# Antibody Fv design against a Chitinophaga LytTR family protein

The target was a LytTR family DNA-binding domain-containing protein from an unclassified Chitinophaga.

Target sequence: MNDILFVEAMENYAAIHVPDRKIITHLTLKMLQEHLPATSFVQPHKSYLVAIDKINSIEGNTLYVGAFQIPVSKYQKEETLQRILHNRFLKR

Starting Fv, numbered sequentially along each chain: VH: QVQLQQSGPELEKPGASVKISCKASGYTFDDYAINWVKQSHGKSLEWIGLIYADSGDTSYNQKFRGKATLTVDKSSSTAYMDLLSLTSEDSAVYFCARGPTPDGPLAYWGSGTPVTVSS VL: DIELTQSPAIMSASPGEKVTMTCSASSSIYDVHWYQQKSGTSPKRWIYDTSLLASGVPGRFSGSGSGNSYSLTISSVEAEDDATYYCQQRYSQPWTFGSGTKVEIK

Predicted complex (target, then binder):
């Protein structure tokens, strides 16, 4: 749980990315969100859950998480930015 | 059934422009990116770029900046690629493709659009 | 850009032989994906996430590797395996393909 970088929803499974490997699960992103701390994760796109503390930077509509680039949908961009700013400036 | 239906073969003169279409069906168009791939002479594959259907945002391989322009029409679930200022080096087959996620490995491919630039 | 070097560029094999091809990355990556392309057709996703077989891919295919070095193995080739196989990295943009390994079955 604490090692999670992000979760990626595939057609038939979700891939939970941790440092140096991934874990395959048949859980949906919705089900994983119910098990993950809501204050620690953001959903920048329908196919991704991202650990806020693991986000290196945002450039345009892209989150940089380690060496990965995660898209931010235009519908979720404002909430995603607000969640990251809250985490970094108001809650340490 | 996910399908990507590409427009037919193009024959053009040097200096012209061409617009290739990729009509998507069988899934929610806004949830994914359409990738474009070039293949010269049935040889190596080159990633040109992608476009996120919901935002219209693009990411380009720097090699193709100024050569290719990617757009989408959400109402028709169609992605487009414009190739500008054609030269003989642009003669290739161009594929559109989509993965299981916006950035995932390319699971679904169009049939390809051959572009021939005559001298 | 992360360069993928595939080796060999071309190989010949007789039915029943074991073949192995490699994909070397210029820097460490997380996974490779393999595509099969037969002449005149679109590429097909063949192996993804290094070792997972796409739907419909025969069990004689396997993938392995980590870091800079990845391979695709066909345990006992068949005539239908005559194709070009491309590796791809999607770890760092621009996403790049290897130059391909052409497998010719005699």
């Amino acid at each position: 749980m604490n090692d999670i970088l992000f979760v990626e929803a595939m057609e038939n499974y979700a891939a939970i990315h941790v440092p140096d490997r991934k874990i395959i699960t048949h859980l949906t992103l919705k089900m994983l969100q119910e098990h993950l701390p809501a204050t620690s994760f953001v959903q920048p796109h329908k196919s991704y859950l991202v650990a806020i503390d693991k986000i290196n930077s945002i450039e345009g509509n892209t989150l940089y998480v380690g060496a990965f680039q995660i898209p931010v949908s235009k519908y979720q961009k404002e909430e995603t930015l607000q969640r990251i700013l809250h985490n970094r400036f108001l809650k340490r | 059934q996910v399908q990507l239906q590409q427009s037919g073969p193009e024959l053009e003169k040097p200096g012209a422009s061409v617009k290739i279409s990729c009509k998507a069906s069988g899934y929610t168009f806004d949830d994914y990116a359409i990738n474009w791939v070039k293949q010269s002479h049935g040889k190596s594959l080159e990633w040109i770029g992608l476009i996120y259907a919901d935002s219209g945002d693009t990411s380009y391989n720097q090699k193709f900046r100024g050569k290719a322009t990617l757009t989408v029409d959400k109402s028709s679930s169609t992605a487009y690629m414009d190739l500008l200022s054609l030269t003989s080096e642009d003669s290739a087959v161009y594929f559109c493709a989509r993965g299981p996620t916006p950035d995932g490995p390319l699971a679904y491919w169009g049939s390809g659009t051959p572009v021939t630039v005559s001298s | 850009d992360i360069e993928l070097t595939q080796s060999p560029a071309i190989m010949s094999a007789s039915p029943g032989e074991k073949v192995t091809m490699t994909c070397s990355a210029s820097s460490s990556i997380y996974d490779v994906h393999w595509y099969q392309q037969k002449s005149g057709t679109s590429p097909k996703r063949w192996i993804y996430d290094t070792s997972l077989l796409a739907s419909g891919v025969p069990g004689r295919f396997s993938g392995s590797g980590s870091g800079n070095s990845y391979s695709l193995t066909i345990s006992s080739v068949e005539a239908e395996d005559d194709a070009t196989y491309y590796c791809q990295q999607r770890y760092s943009q621009p996403w790049t393909f290897g130059s391909g390994t052409k497998v010719e079955i005699k």

All structures and binding effects described here were computed, not measured.

Candidate 1. The changes were heavy D57Y in CDR-H2 and light Y30I in CDR-L1. The starting design, the first baseline, could not be placed reliably on the target, so the old contacts were unknown. Predicted binding was weaker than the baseline's. This candidate's placement was also uncertain, leaving the loss unexplained.

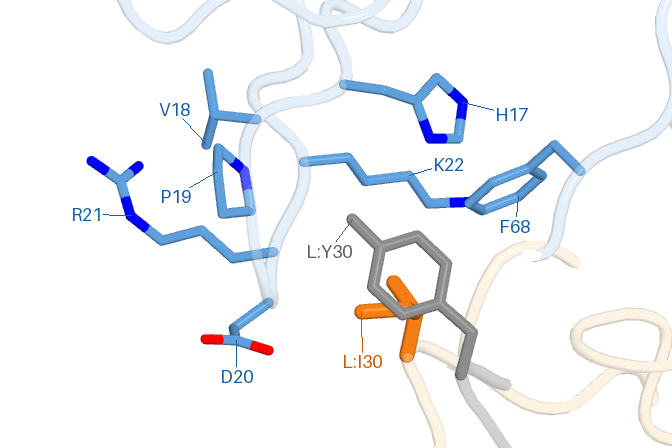
Light Y30I with target H17, D20, R21 and F68; close-ups show the old side chain in gray, the new in orange and target residues in blue. Each close-up shows one of several predicted models, with close polar atoms joined by dashes; the description keeps to bonds found in a majority of the models.

Candidate 2. Heavy D57M was paired with heavy P102Y in CDR-H3, again at positions with no known contacts. The Fv was modelled to bind the target less readily. No dependable pose emerged to suggest why.

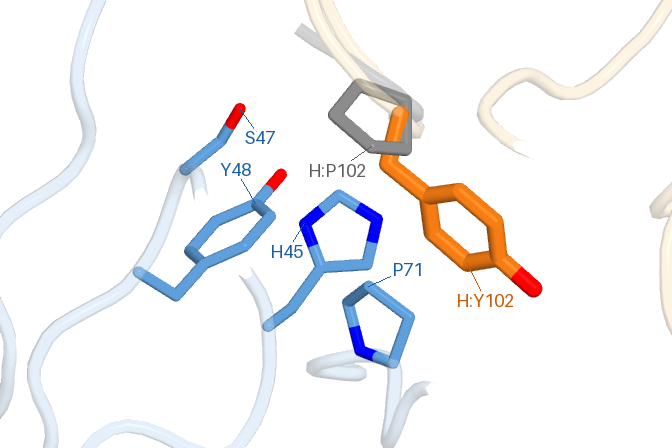
Heavy P102Y with target H45, S47, Y48 and P71.

Candidate 3. Heavy D103Q replaced a CDR-H3 aspartate, its contacts likewise unknown, with a longer, neutral amide. Following this change, predicted binding was greatly enhanced, and the candidate became the baseline. In the now well-defined pose, heavy Q103 lay against target Y48, hydrogen-bonded to it through its own backbone, and bonded to the backbone of target Q69. Removing a negative charge near target E8 probably helped the loop settle.

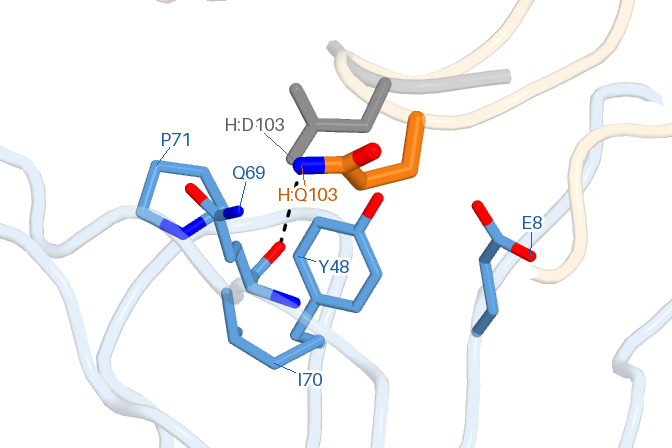
Heavy D103Q with target E8, Y48 and Q69.

Candidate 4. Heavy D31R reversed a charge in CDR-H1. The aspartate had rested against target K46, forming a salt bridge, while its backbone hydrogen-bonded to target H45. In the model, the change appeared to impair binding severely. The pose became uncertain again, plausibly because an attraction to the lysine had turned into repulsion.

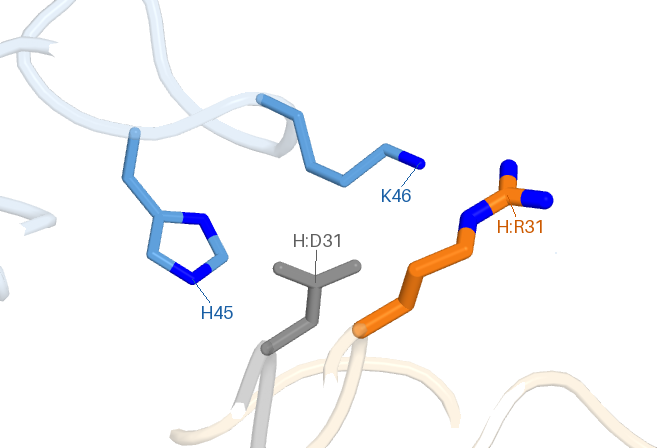
Heavy D31R with target H45 and K46.

Candidate 5. Heavy D54E lengthened a CDR-H2 acid that touched target K74 and hydrogen-bonded to its backbone. Computed binding was about on par with the baseline's, and the change was not kept. The glutamate preserved both interactions and also reached target S73, so the site seemed to accommodate either length.

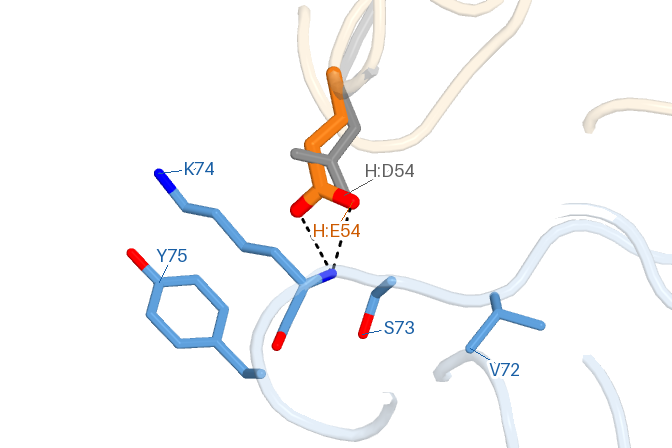
Heavy D54E with target S73, K74 and Y75.

Candidate 6. Light Q93R altered a CDR-L3 residue that only grazed target Q69. The Fv was predicted to bind more readily and became the baseline. The arginine lay along target Q69 and hydrogen-bonded to it, suggesting that a longer donor bridged the gap better. Hydrogen bonds also appeared from heavy D30 to target Y75 and from light Y30 to the backbone of target D20.

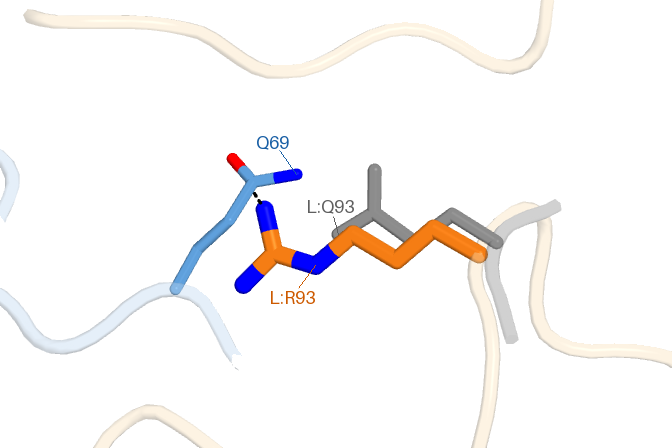
Light Q93R with target Q69.

Candidate 7. Heavy T101S and heavy Q103M were combined in CDR-H3. The threonine had hydrogen-bonded to target E8 and touched target M10 and S47; the glutamine had bonded to target Y48 and Q69. Following these changes, modelled binding was enhanced, and both were carried forward. The serine retained only the target E8 contacts. The methionine kept the backbone bond to target Y48 and nestled against target F6 and Y48, while heavy D30 lost its bond to target Y75. A flexible nonpolar side chain plausibly suited those aromatic rings, but neither change was tested alone.

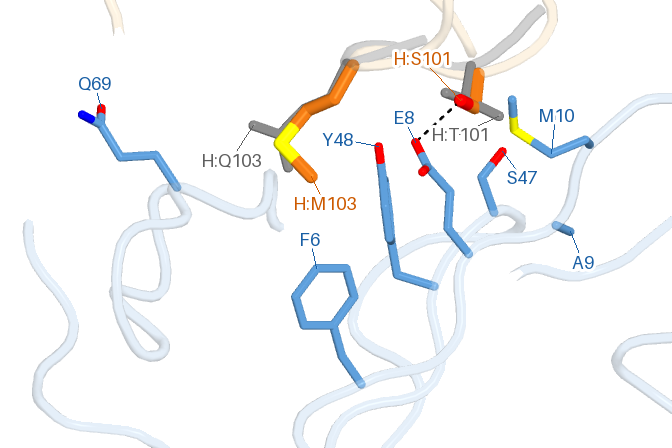
Heavy T101S and Q103M with target F6, E8, M10, S47, Y48 and Q69.

Candidate 8. Heavy S101G removed the side chain that hydrogen-bonded to target E8, and light H33F replaced a CDR-L1 residue in marginal contact with target K22. As modelled, the pair appeared to impair binding sharply. The glycine merely brushed target Y48, and the phenylalanine found no stable partner. Heavy M103 and G104 gained contacts with target E8, but heavy P100 and P102 parted from target E11 and H45, respectively. Glycine may have loosened the loop, although the light change could also have contributed.

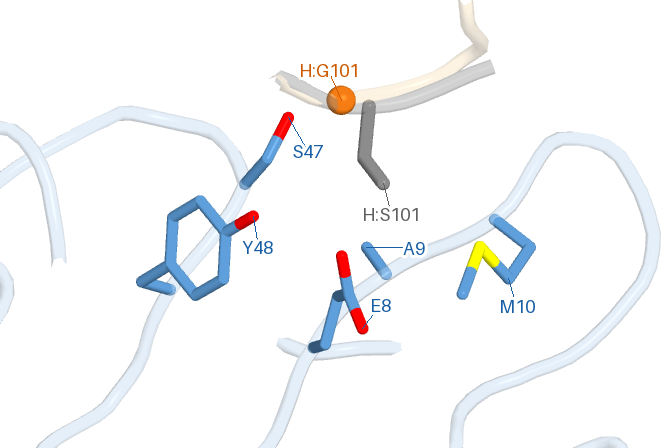
Heavy S101G with target E8, M10 and Y48.

Candidate 9. Light D31E extended the CDR-L1 acid that formed a salt bridge with target K22. Predicted binding roughly matched that of the baseline, which stayed in place. The bridge survived, probably because the flexible lysine could meet either acid. Light Y30 traded a hydrogen bond to the backbone of target V18 for one to target H17.

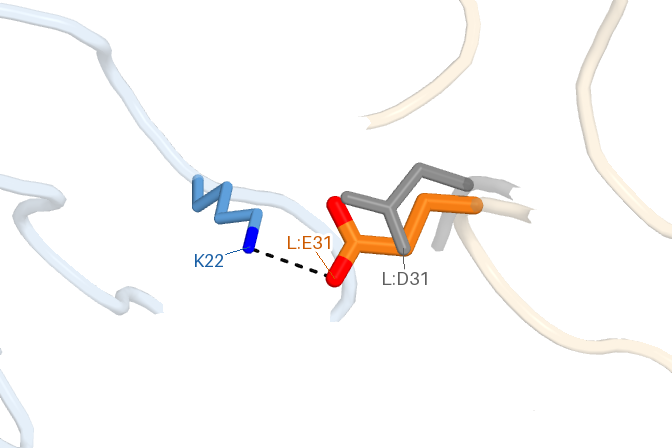
Light D31E with target K22.

Candidate 10. Heavy Y52F and heavy D54E changed CDR-H2 residues that touched target P71 and K74, respectively. The Fv was expected to bind less readily. The phenylalanine still met target P71 and the glutamate behaved as before, but heavy D57 lost its hydrogen bond to target N61, and light Y91 left target F68. Since heavy D54E alone had been neutral on an earlier baseline, the missing tyrosine hydroxyl was the likelier cause.

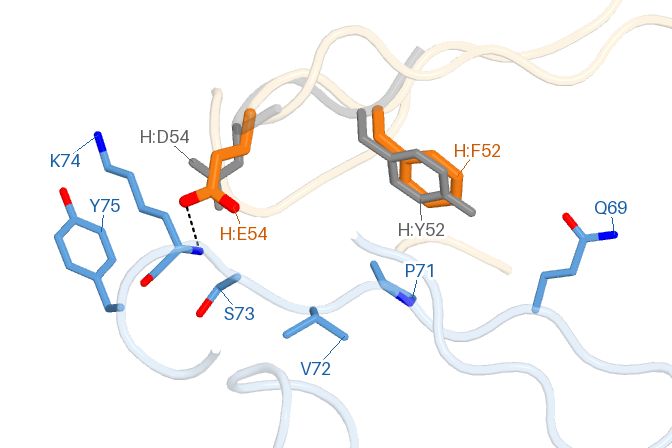
Heavy Y52F and D54E with target Q69, P71, S73 and K74.

Candidate 11. Heavy Y52L and light Y91D, the latter in CDR-L3, removed rings that rested on target P71 and F68, respectively. Following these changes, computed binding was greatly reduced. The leucine kept contact with target P71 and heavy M103 reached target Q69, but the aspartate only skimmed target A67. Losing the aromatic contact with target F68 was a plausible cost, though inseparable from the heavy change.

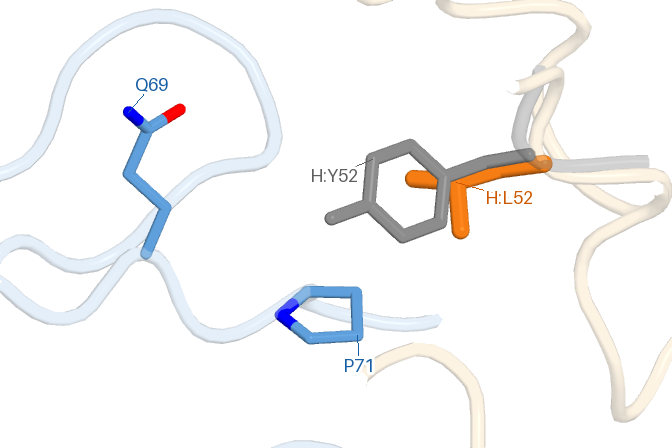
Heavy Y52L with target Q69 and P71.

Candidate 12. Light Y30L came with the framework change light Y48L. Light Y30 had touched target H17, D20, R21 and F68 and hydrogen-bonded to the target backbone at V18 and D20; light Y48 had leaned on target Y13. The modelled pair appeared to enhance binding, and both entered the baseline. Light L30 kept only target D20 and R21, light L48 scarcely reached target Y13, and light D49 lost its packing against target K22. Heavy G104 gained a backbone hydrogen bond to target E8. Smaller side chains may have let CDR-H3 seat better, but the contacts did not clearly explain the gain.

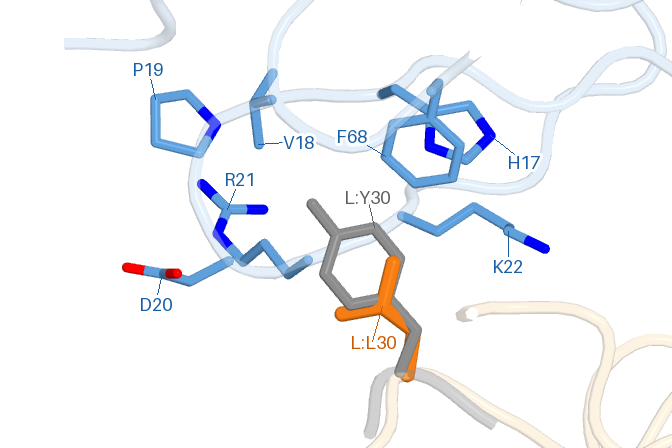
Light Y30L with target H17, V18, D20, R21 and F68.

Candidate 13. Heavy D31E lengthened the acid engaging target H45 and K46, while heavy Y108D replaced a CDR-H3 tyrosine hydrogen-bonded to target E11. Predicted binding was weaker than the baseline's. The glutamate touched target K46, as heavy Y32 now did, but lost the salt bridge and the bond to target H45. Heavy D108 made no lasting contact. Poorer salt-bridge geometry and repulsion from target E11 could each have mattered.

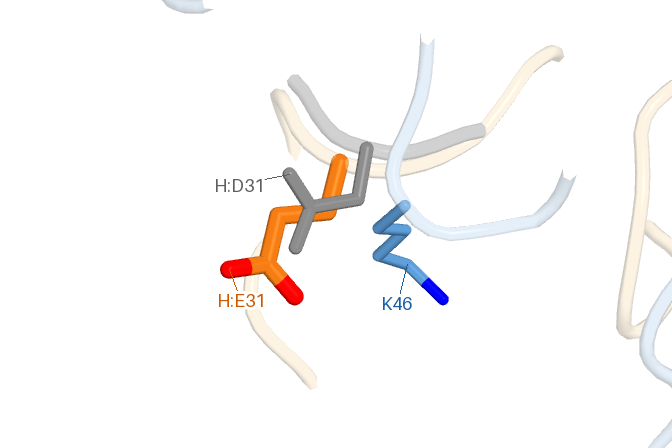
Heavy D31E with target K46.

Candidate 14. Heavy Y52K replaced the ring on target P71, and heavy P100Y replaced a CDR-H3 proline lying against target M10 and E11. The Fv was computed to bind less readily. The lysine left target P71 to hydrogen-bond with target T62, while the new tyrosine kept the proline's partners. Light R45 lost its salt bridge to target E11. These losses presumably outweighed new packing by heavy M103 and light L48.

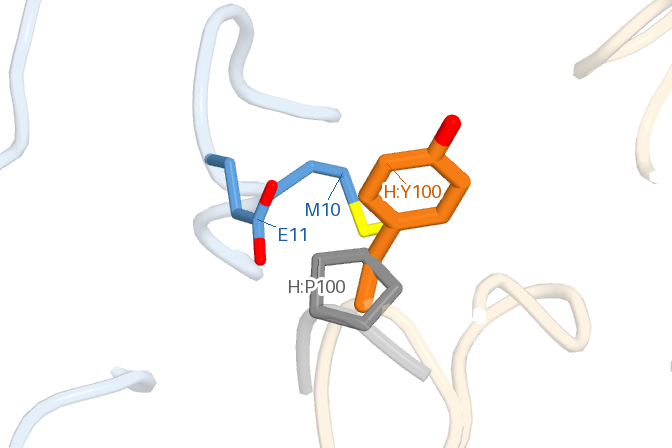
Heavy P100Y with target M10 and E11.

Candidate 15. Heavy Y52R and heavy Y108P replaced the tyrosines contacting target P71 and E11, respectively. Following these changes, predicted binding was much reduced. The arginine stayed on target P71 and hydrogen-bonded to the target backbone at N61 and V72, but the proline had no consistent partner. Despite new packing by heavy S101 and M103, heavy P100 lost target M10 and E11, and heavy P102 lost target H45. The added proline may have distorted CDR-H3, though its effect was not isolated.

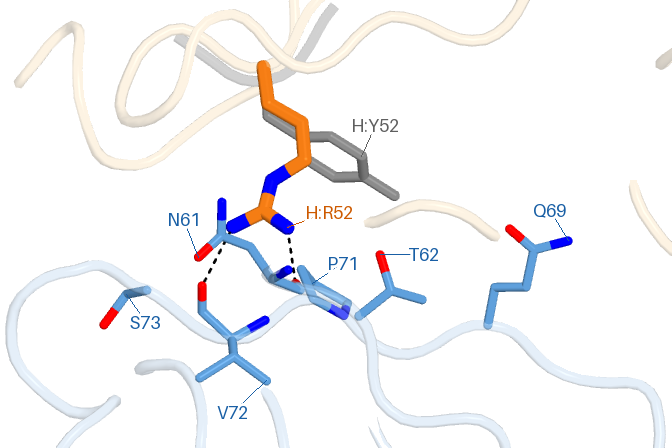
Heavy Y52R with target N61, P71 and V72.

The best design was candidate 12, carrying heavy T101S and D103M and light Y30L, Y48L and Q93R relative to the start. Its interface was modelled with confidence, and its predicted binding was far stronger than the starting design's.

Final Fv: VH: QVQLQQSGPELEKPGASVKISCKASGYTFDDYAINWVKQSHGKSLEWIGLIYADSGDTSYNQKFRGKATLTVDKSSSTAYMDLLSLTSEDSAVYFCARGPSPMGPLAYWGSGTPVTVSS VL: DIELTQSPAIMSASPGEKVTMTCSASSSILDVHWYQQKSGTSPKRWILDTSLLASGVPGRFSGSGSGNSYSLTISSVEAEDDATYYCQQRYSRPWTFGSGTKVEIK

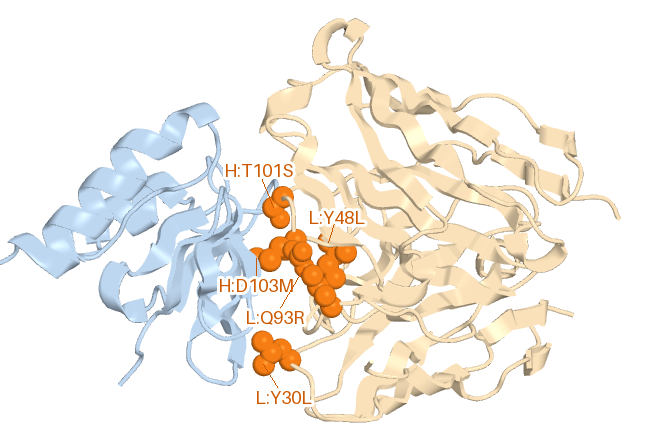
The final complex, with the target in pale blue, the binder in pale orange and side chains that differ from the start as orange spheres.

The predictions favored an interface centered on CDR-H3. Heavy 103 did best uncharged, with methionine finally lying among target F6, Y48 and F68. A small hydroxyl at heavy 101 bonded to target E8, prolines at heavy 100 and 102 supplied packing, and heavy Y108 engaged target E11. Around this core, they favored tyrosines at heavy 52 and light 91 against target P71 and F68, a long hydrogen-bond donor at light 93 for target Q69, and leucines at light 30 and 48, tested only together. Complementary charges lined the edges: aspartate at heavy 31 for target K46, either acid at light 31 for target K22, and light R45 for target E11.

The clearest things to avoid were aspartate at heavy 103 and arginine at heavy 31. Every candidate that replaced heavy Y52, D57, P100, P102 or Y108 or light Y91, or put glycine at heavy 101, was also predicted to bind more weakly, although each carried a second change.